The target is a carboxypeptidase regulatory-like domain-containing protein from Bacteroidota, possibly a single domain of it: MKKLVLLFVTAGILSQACERDLAFETLSITAPALEVQIEGVAQGTEYPKIDGATVEVLNSAGQSLATATTDAKGRVLFTGEQLKEKGVFTVMAQKDALSGEGTTPYLLLNDGVTLFTLTIQ

The starting antibody Fv, numbered sequentially along each chain, is: VH: QVQLQQSGAELVRPGTSVKMSCKAAGYNFAKRELGWIKQRPGHGLEWIGDILAAENIINYNEKFKVKATLTADTSSVTAYMQLSSLTSEDSAIYYCTRIQFKSFAYWGQGTLVTVSA VL: DIVMTQSPSSLAMSVGQKVTLSCKSSQSLLDEDSKLNVLAWYQQKPGQSPKMLVYFASARGSGVPDRFIGSGSGTDFTLTISSVQAEDLADYFCQQSFSTPYTFGAGTKLELK

Modelled complex:
Amino acid sequence: MKKLVLLFVTAGILSQACERDLAFETLSITAPALEVQIEGVAQGTEYPKIDGATVEVLNSAGQSLATATTDAKGRVLFTGEQLKEKGVFTVMAQKDALSGEGTTPYLLLNDGVTLFTLTIQ
Amino acid sequence: QVQLQQSGAELVRPGTSVKMSCKAAGYNFAKRELGWIKQRPGHGLEWIGDILAAENIINYNEKFKVKATLTADTSSVTAYMQLSSLTSEDSAIYYCTRIQFKSFAYWGQGTLVTVSA
Amino acid sequence: DIVMTQSPSSLAMSVGQKVTLSCKSSQSLLDEDSKLNVLAWYQQKPGQSPKMLVYFASARGSGVPDRFIGSGSGTDFTLTISSVQAEDLADYFCQQSFSTPYTFGAGTKLELK
């Protein structure tokens, strides 16, 4: 996690010595809740996995909650903390001229990771 | 296709108000942010504010919070901006824009407002 | 407010030349959670509304030709046109959405010789 790596770097000599007012913070590691798979239109029986697509997750009101870029396998993970509250979410994605959007099923955010596949075209 | 069609040019007198419209098509208007941008010749581009109609969530640039009023009507799929107490500083082209990926992804054609005594 | 400084203010180039436009912000535009720089580039041709070319510093907008390349991070950003075409005559603006109020640079005018 990004926050854990930063703490290790800044507290290098004695991690147990960072008790001062510096960073007695609860490190919040929220489990993944939504994995988004971005695919292109089928080419025969294969669906291309889209590397480097921009993905945005909106709540039911349309407010932006999180944004990320897909990896080489066309996937990105979002945590329950990023999604805030249980419910349904809109997933939007774009890579160059390809785009798409869809709505997730109802997510509880504490019930493991839901895989949501979105085709862009 | 995302389309934003703005109302026609306005020639108005100082001290009055003007209300312009932006009719949207091709996307979920109620649940996507719609922004407004001012362009004066020689003064560049300025963000005025944006509106998310579904929950009536409105964000204003503090500079424009008294000048501009943003509204939206989901039944007519139209956003509105009213400018009050007009001065010559309000003479500009005003654009509506659909916000996506925290950027102004699609733009209307602009509404020219000319404030003349 | 985040100040966006563009250079040069104007530039004259020949068709086929490489053009590099600079945009500097008064503070970092890097969002630590997403690791994306919240910066966009727009093209405005004479008499037209702006058109988005790039968002998140390096992602090309829909229908934008490959010759438009956004790069940079933190406070320093560039838009490169790898081989300028006649239709690229326009004003180019950078813009940040990292924090309100969202702000634009003053623009760079690209002219063809």

All structures and binding effects described here are computed predictions, not measurements.

Q: Trial 1 makes VH K31→M and R32→F in CDR-H1. What happens?

A: The pair is predicted to be strongly deleterious, leaving no reliable pose. In the parent sequence, VH K31 hydrogen-bonds to the backbone of target S60, while VH R32 lies against target L58 and M92 and forms a salt bridge with E101. Neither hydrophobic replacement can supply those polar interactions, which may explain the loss.

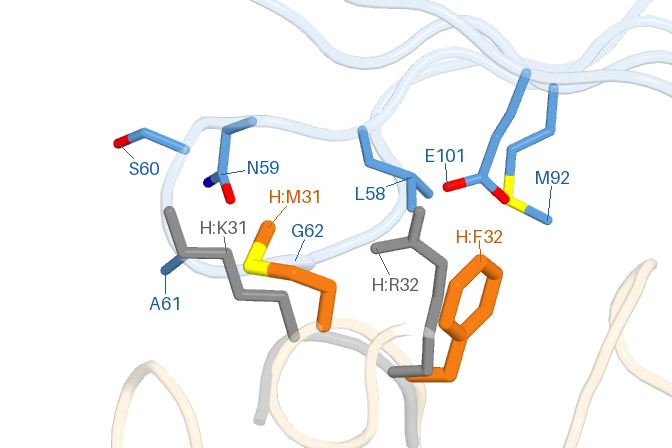
VH K31→M and R32→F laid onto the earlier pose near target S60 and E101, with old side chains gray, new ones orange and target residues blue. Each close-up shows one of several predicted models, with close polar atoms joined by dashes; some don't hold up in repeat predictions, and the text doesn't count them.

Q: Trial 2 combines VH E55→L in CDR-H2 with VL S62→V in CDR-L2. How does it compare?

A: It ranks better and becomes the parent sequence. VH L55 keeps the glutamate's contact with target A61 and adds Q63. VL V62 rests against target Q94, where serine only grazed Q94, D96 and A97. Elsewhere, VH K31 reaches target A61, VL L36 reaches A68, and VL Y55 gains a hydrogen bond to Q94. Closer packing may help, though neither mutation can be credited alone.

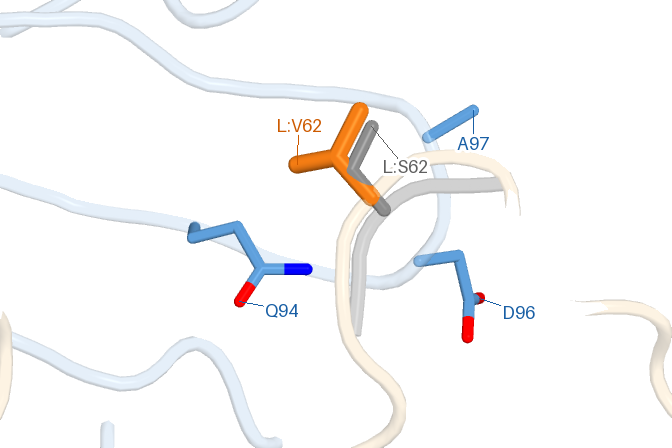
VL S62→V beside target Q94, D96 and A97.

Q: Trial 3 introduces VH F101→P in CDR-H3 and VL A59→Q. What is the effect?

A: The variant ranks far worse and adopts a different pose. VH F101 covers target T54, V55, E56, M92, A93 and Q94, with a backbone hydrogen bond to E56. Proline instead meets target E35 and V113. VL A59 only brushed target T54, and glutamine finds no stable partner. Losing the broad aromatic contact is the likelier cause.

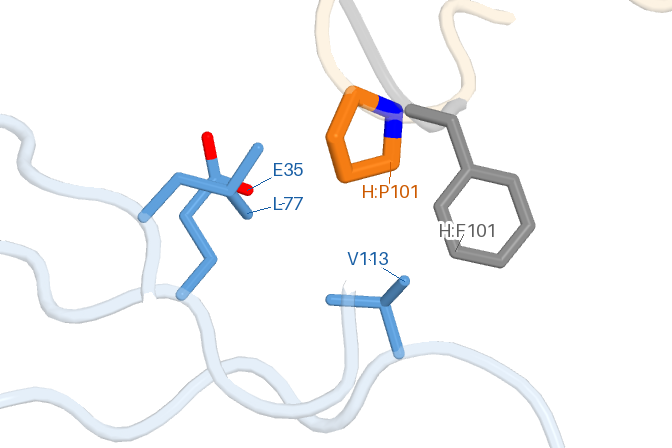
VH F101→P with the old binder laid onto the new pose, near target E35, L77 and V113.

Q: What follows from VH A30→Q and L55→D in trial 4?

A: These are predicted to be very damaging, and no dependable pose emerges. VH A30 lightly touched target A61, and VH L55 lay against A61 and Q63. Glutamine may crowd this loop, or the short, charged aspartate may suit it poorly.

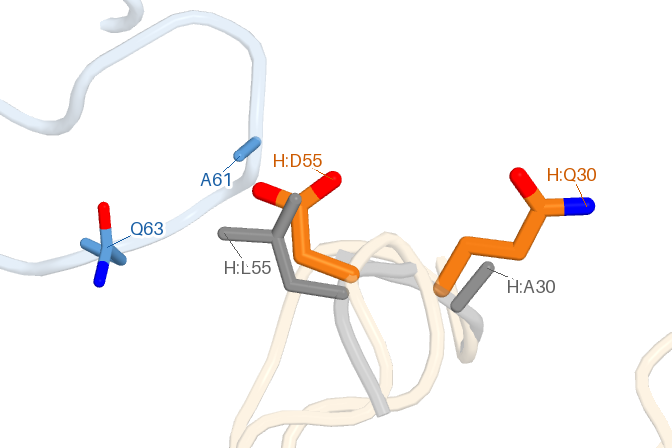
VH A30→Q and L55→D near target A61 and Q63.

Q: Trial 5 tests VH E33→T in CDR-H1 and L52→I in CDR-H2. How does it fare?

A: The pair is predicted to be strongly beneficial, and both mutations join the parent sequence. VH E33 had no stable target contact, whereas threonine just reaches G62. VH I52 sits against target G62 and Q63, as leucine did. VH K31 loses target A61, and VH L55 loses Q63, so the contacts do not explain the gain. Removing an unpaired charge, or fitting β-branched side chains beside the loop, might be responsible.

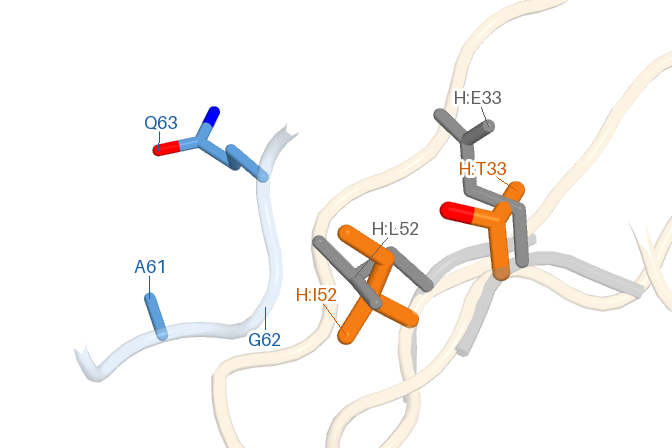
VH E33→T and L52→I beside target A61, G62 and Q63.

Q: Trial 6 makes the reversions VH I52→L and VL V62→S. What results?

A: This ranks worse, so the parent sequence stays. Leucine still meets target G62 and Q63, while VH K31 regains A61 and VH L55 regains Q63. Serine only skims target Q94, D96 and A97, and Q94 loses both its hydrogen bond with VL Y55 and a backbone hydrogen bond with VL R60. Either reversion could carry the cost.

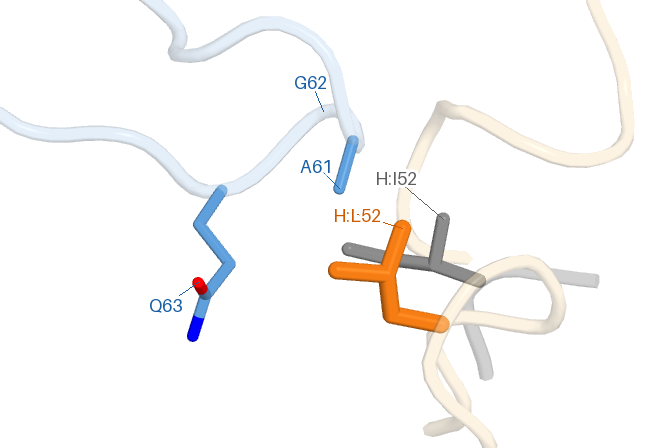
VH I52→L beside target A61, G62 and Q63.

Q: How do VH K102→I in CDR-H3 and VL V62→G perform in trial 7?

A: They are predicted to be highly deleterious, with no trustworthy pose. VH K102 lies at the fringe of target E56, S64 and T67, an acidic and polar patch that plausibly suits lysine better than isoleucine. Glycine also removes the side chain resting on target Q94 and may loosen CDR-L2.

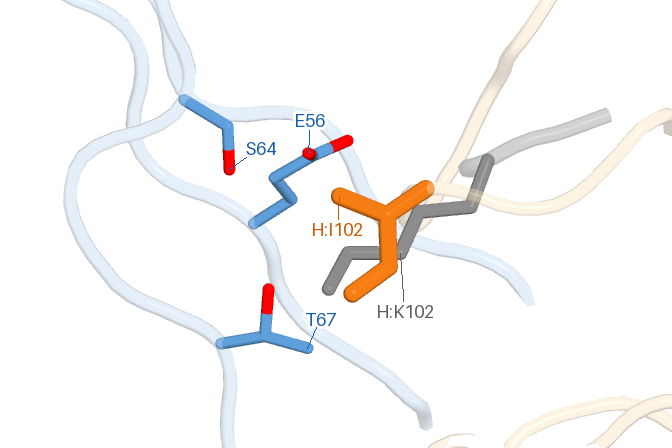
VH K102→I near target E56, S64 and T67.

Q: Trial 8 pairs VH I57→S in CDR-H2 with VH F101→Y. What is the outcome?

A: The design ranks far worse and cannot be placed reliably. Serine shortens the side chain that leaned on target Q63. Tyrosine keeps the ring of VH F101, but its hydroxyl may not fit among target T54, E56 and M92. With both changed, tyrosine's own effect remains uncertain.

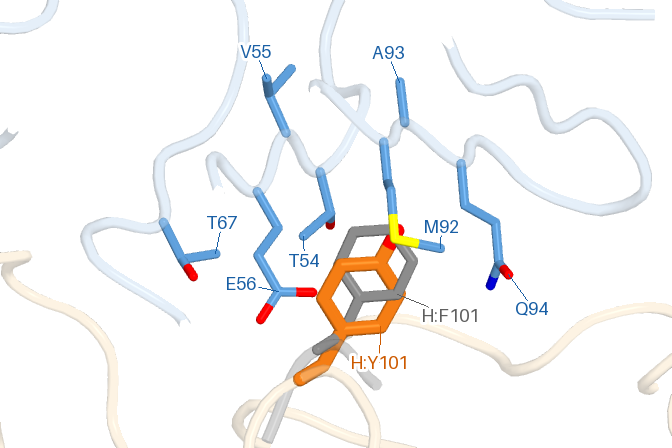
VH F101→Y among target T54, E56, M92 and Q94.

Q: Trial 9 brings in VH K102→N and VL L36→G in CDR-L1. What do they do?

A: Together they are predicted to be severely damaging, and the pose becomes uncertain. Glycine strips away the leucine contact with target T67 and A68. Asparagine is polar but, like isoleucine, removes the positive charge near target E56. That charge may matter, although each replacement accompanies a mutation to glycine.

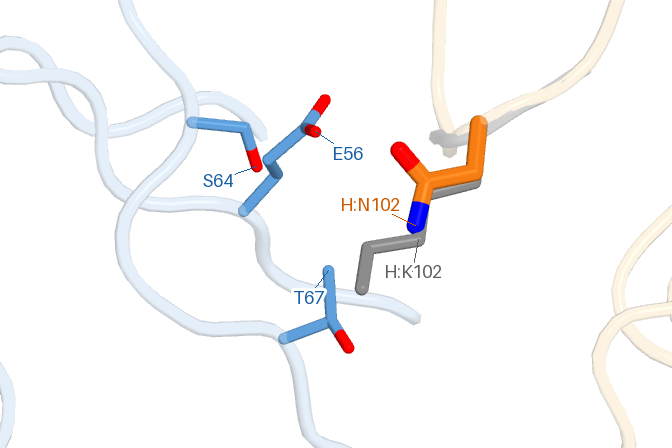
VH K102→N laid onto the earlier pose, near target E56, S64 and T67.

Q: What about VH K31→F and F101→R in trial 10?

A: This variant ranks far below the parent sequence and has no convincing pose. Phenylalanine lacks the amino group that lysine can offer the backbone of target S60. Arginine could in principle pair with target E56, but it is probably a poor substitute for a flat ring spread across the strands.

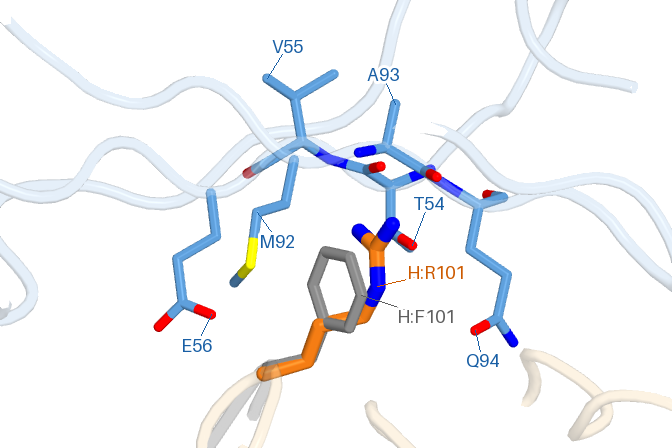
VH F101→R laid onto the earlier pose, near target T54, E56, M92 and Q94.

Q: Trial 11 carries VH F101→L and the framework mutation VL Y55→S. How does it rank?

A: It ranks far worse, without a well-defined pose. VL Y55 lies against target T54 and Q94 and hydrogen-bonds to Q94, and VH F101 touches the same residues. Leucine stays hydrophobic and serine keeps a hydroxyl, but both probably leave too much of this shared surface uncovered.

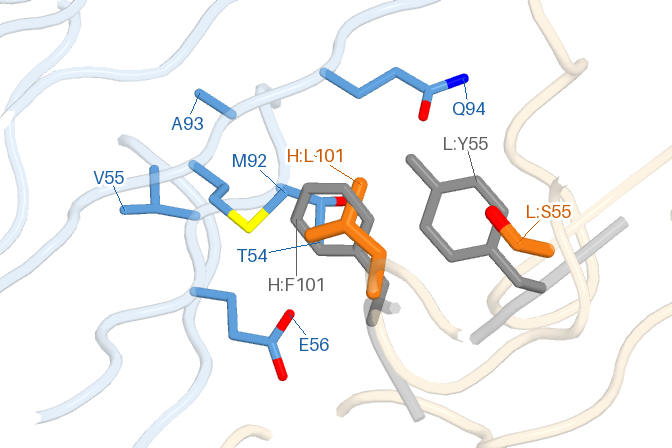
VH F101→L and VL Y55→S around target T54, E56, M92 and Q94.

Q: Trial 12 applies VH K31→L and I52→Q. What is predicted?

A: The combination is predicted to be strongly deleterious, and no credible pose remains. Leucine, like methionine and phenylalanine, has no side-chain donor for target S60. Glutamine puts a flexible amide where isoleucine fitted against target G62 and Q63. Both changes may weaken the modelled grip on this loop.

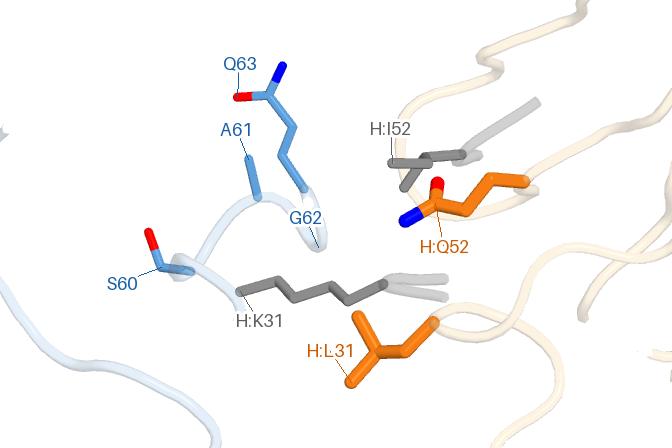
VH K31→L and I52→Q beside target S60, A61, G62 and Q63.

Q: What comes of VH F101→I and VL Y55→A in trial 13?

A: The pair is predicted to be heavily damaging, again leaving the pose unresolved. Isoleucine is smaller than the ring it replaces, and alanine gives up most of the tyrosine's surface as well as its hydroxyl. As in trial 11, hydrophobicity without aromatic bulk seems insufficient over target T54 and Q94.

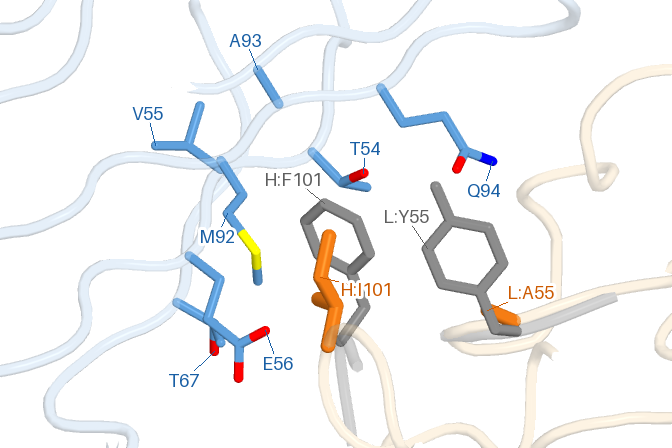
VH F101→I and VL Y55→A laid onto the earlier pose, near target T54, E56, M92 and Q94.

Q: Trial 14 makes the reversions VH L55→E and VL V62→S. How do they fare?

A: The variant ranks better and becomes the parent sequence. VH L55 had been only grazing target A61, and glutamate sits firmly against it. Serine trades the valine's contact with target Q94 for light touches on Q94, D96 and A97, and the backbone hydrogen bond between VL R60 and Q94 disappears. The contacts only partly explain the gain. Trial 2's advantage evidently reverses once VH T33 and I52 are present. Since VL S62 also appears in trial 6, that trial's decline may owe more to losing VH I52.

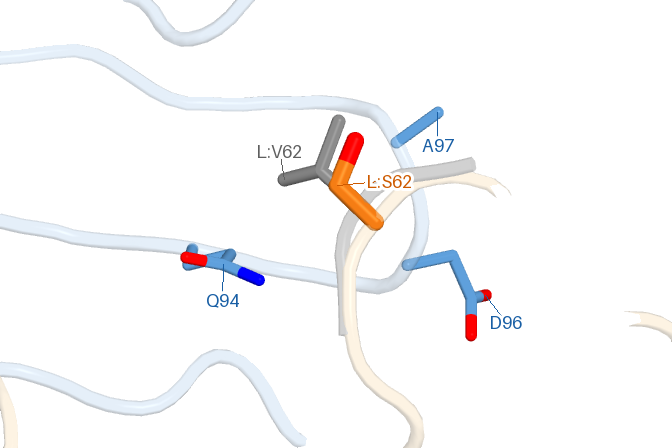
VL V62→S beside target Q94, D96 and A97.

The best design overall ranks far better than the start, has a confidently predicted interface, and differs only by VH E33→T and L52→I: VH: QVQLQQSGAELVRPGTSVKMSCKAAGYNFAKRTLGWIKQRPGHGLEWIGDIIAAENIINYNEKFKVKATLTADTSSVTAYMQLSSLTSEDSAIYYCTRIQFKSFAYWGQGTLVTVSA VL: DIVMTQSPSSLAMSVGQKVTLSCKSSQSLLDEDSKLNVLAWYQQKPGQSPKMLVYFASARGSGVPDRFIGSGSGTDFTLTISSVQAEDLADYFCQQSFSTPYTFGAGTKLELK

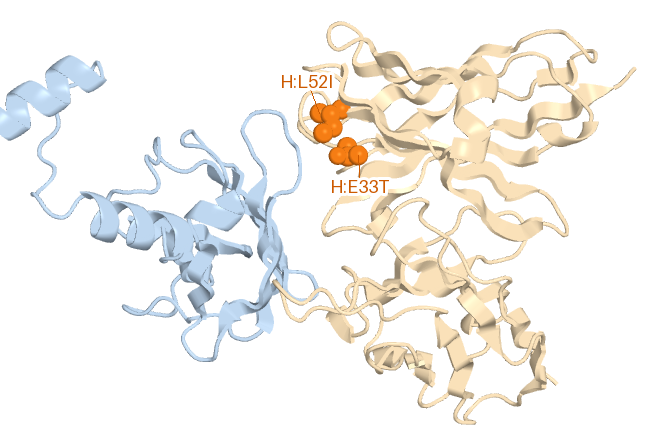
The final complex, with the target pale blue, the binder pale orange and the side chains that differ from the start as orange spheres.

On the target's strands, the predictions favor aromatic cover: VH F101 across T54–E56 and M92–Q94, VL Y55 on T54 and Q94, and VL F56 on T54 and T67. VL L36 adds hydrophobic contact with target T67 and A68, and VH Q100 meets M92. Positive side chains suit the acidic residues, with VH R32 at target E101, VL R60 at D96 and possibly VH K102 near E56.

At the target's S60–Q63 loop, they favor a hydrogen-bond donor at VH 31, threonine at VH 33 together with isoleucine at VH 52, and a retained VH I57. In that setting, VH E55 with VL S62 is preferred to the hydrophobic pair.

The predictions argue against replacing VH F101 or VL Y55, removing the CDR-H1 or CDR-H3 positive charges, putting glycine at contact positions, and combining glutamine at VH 30 with aspartate at VH 55. Because every trial changes two residues, each single-position preference remains an inference.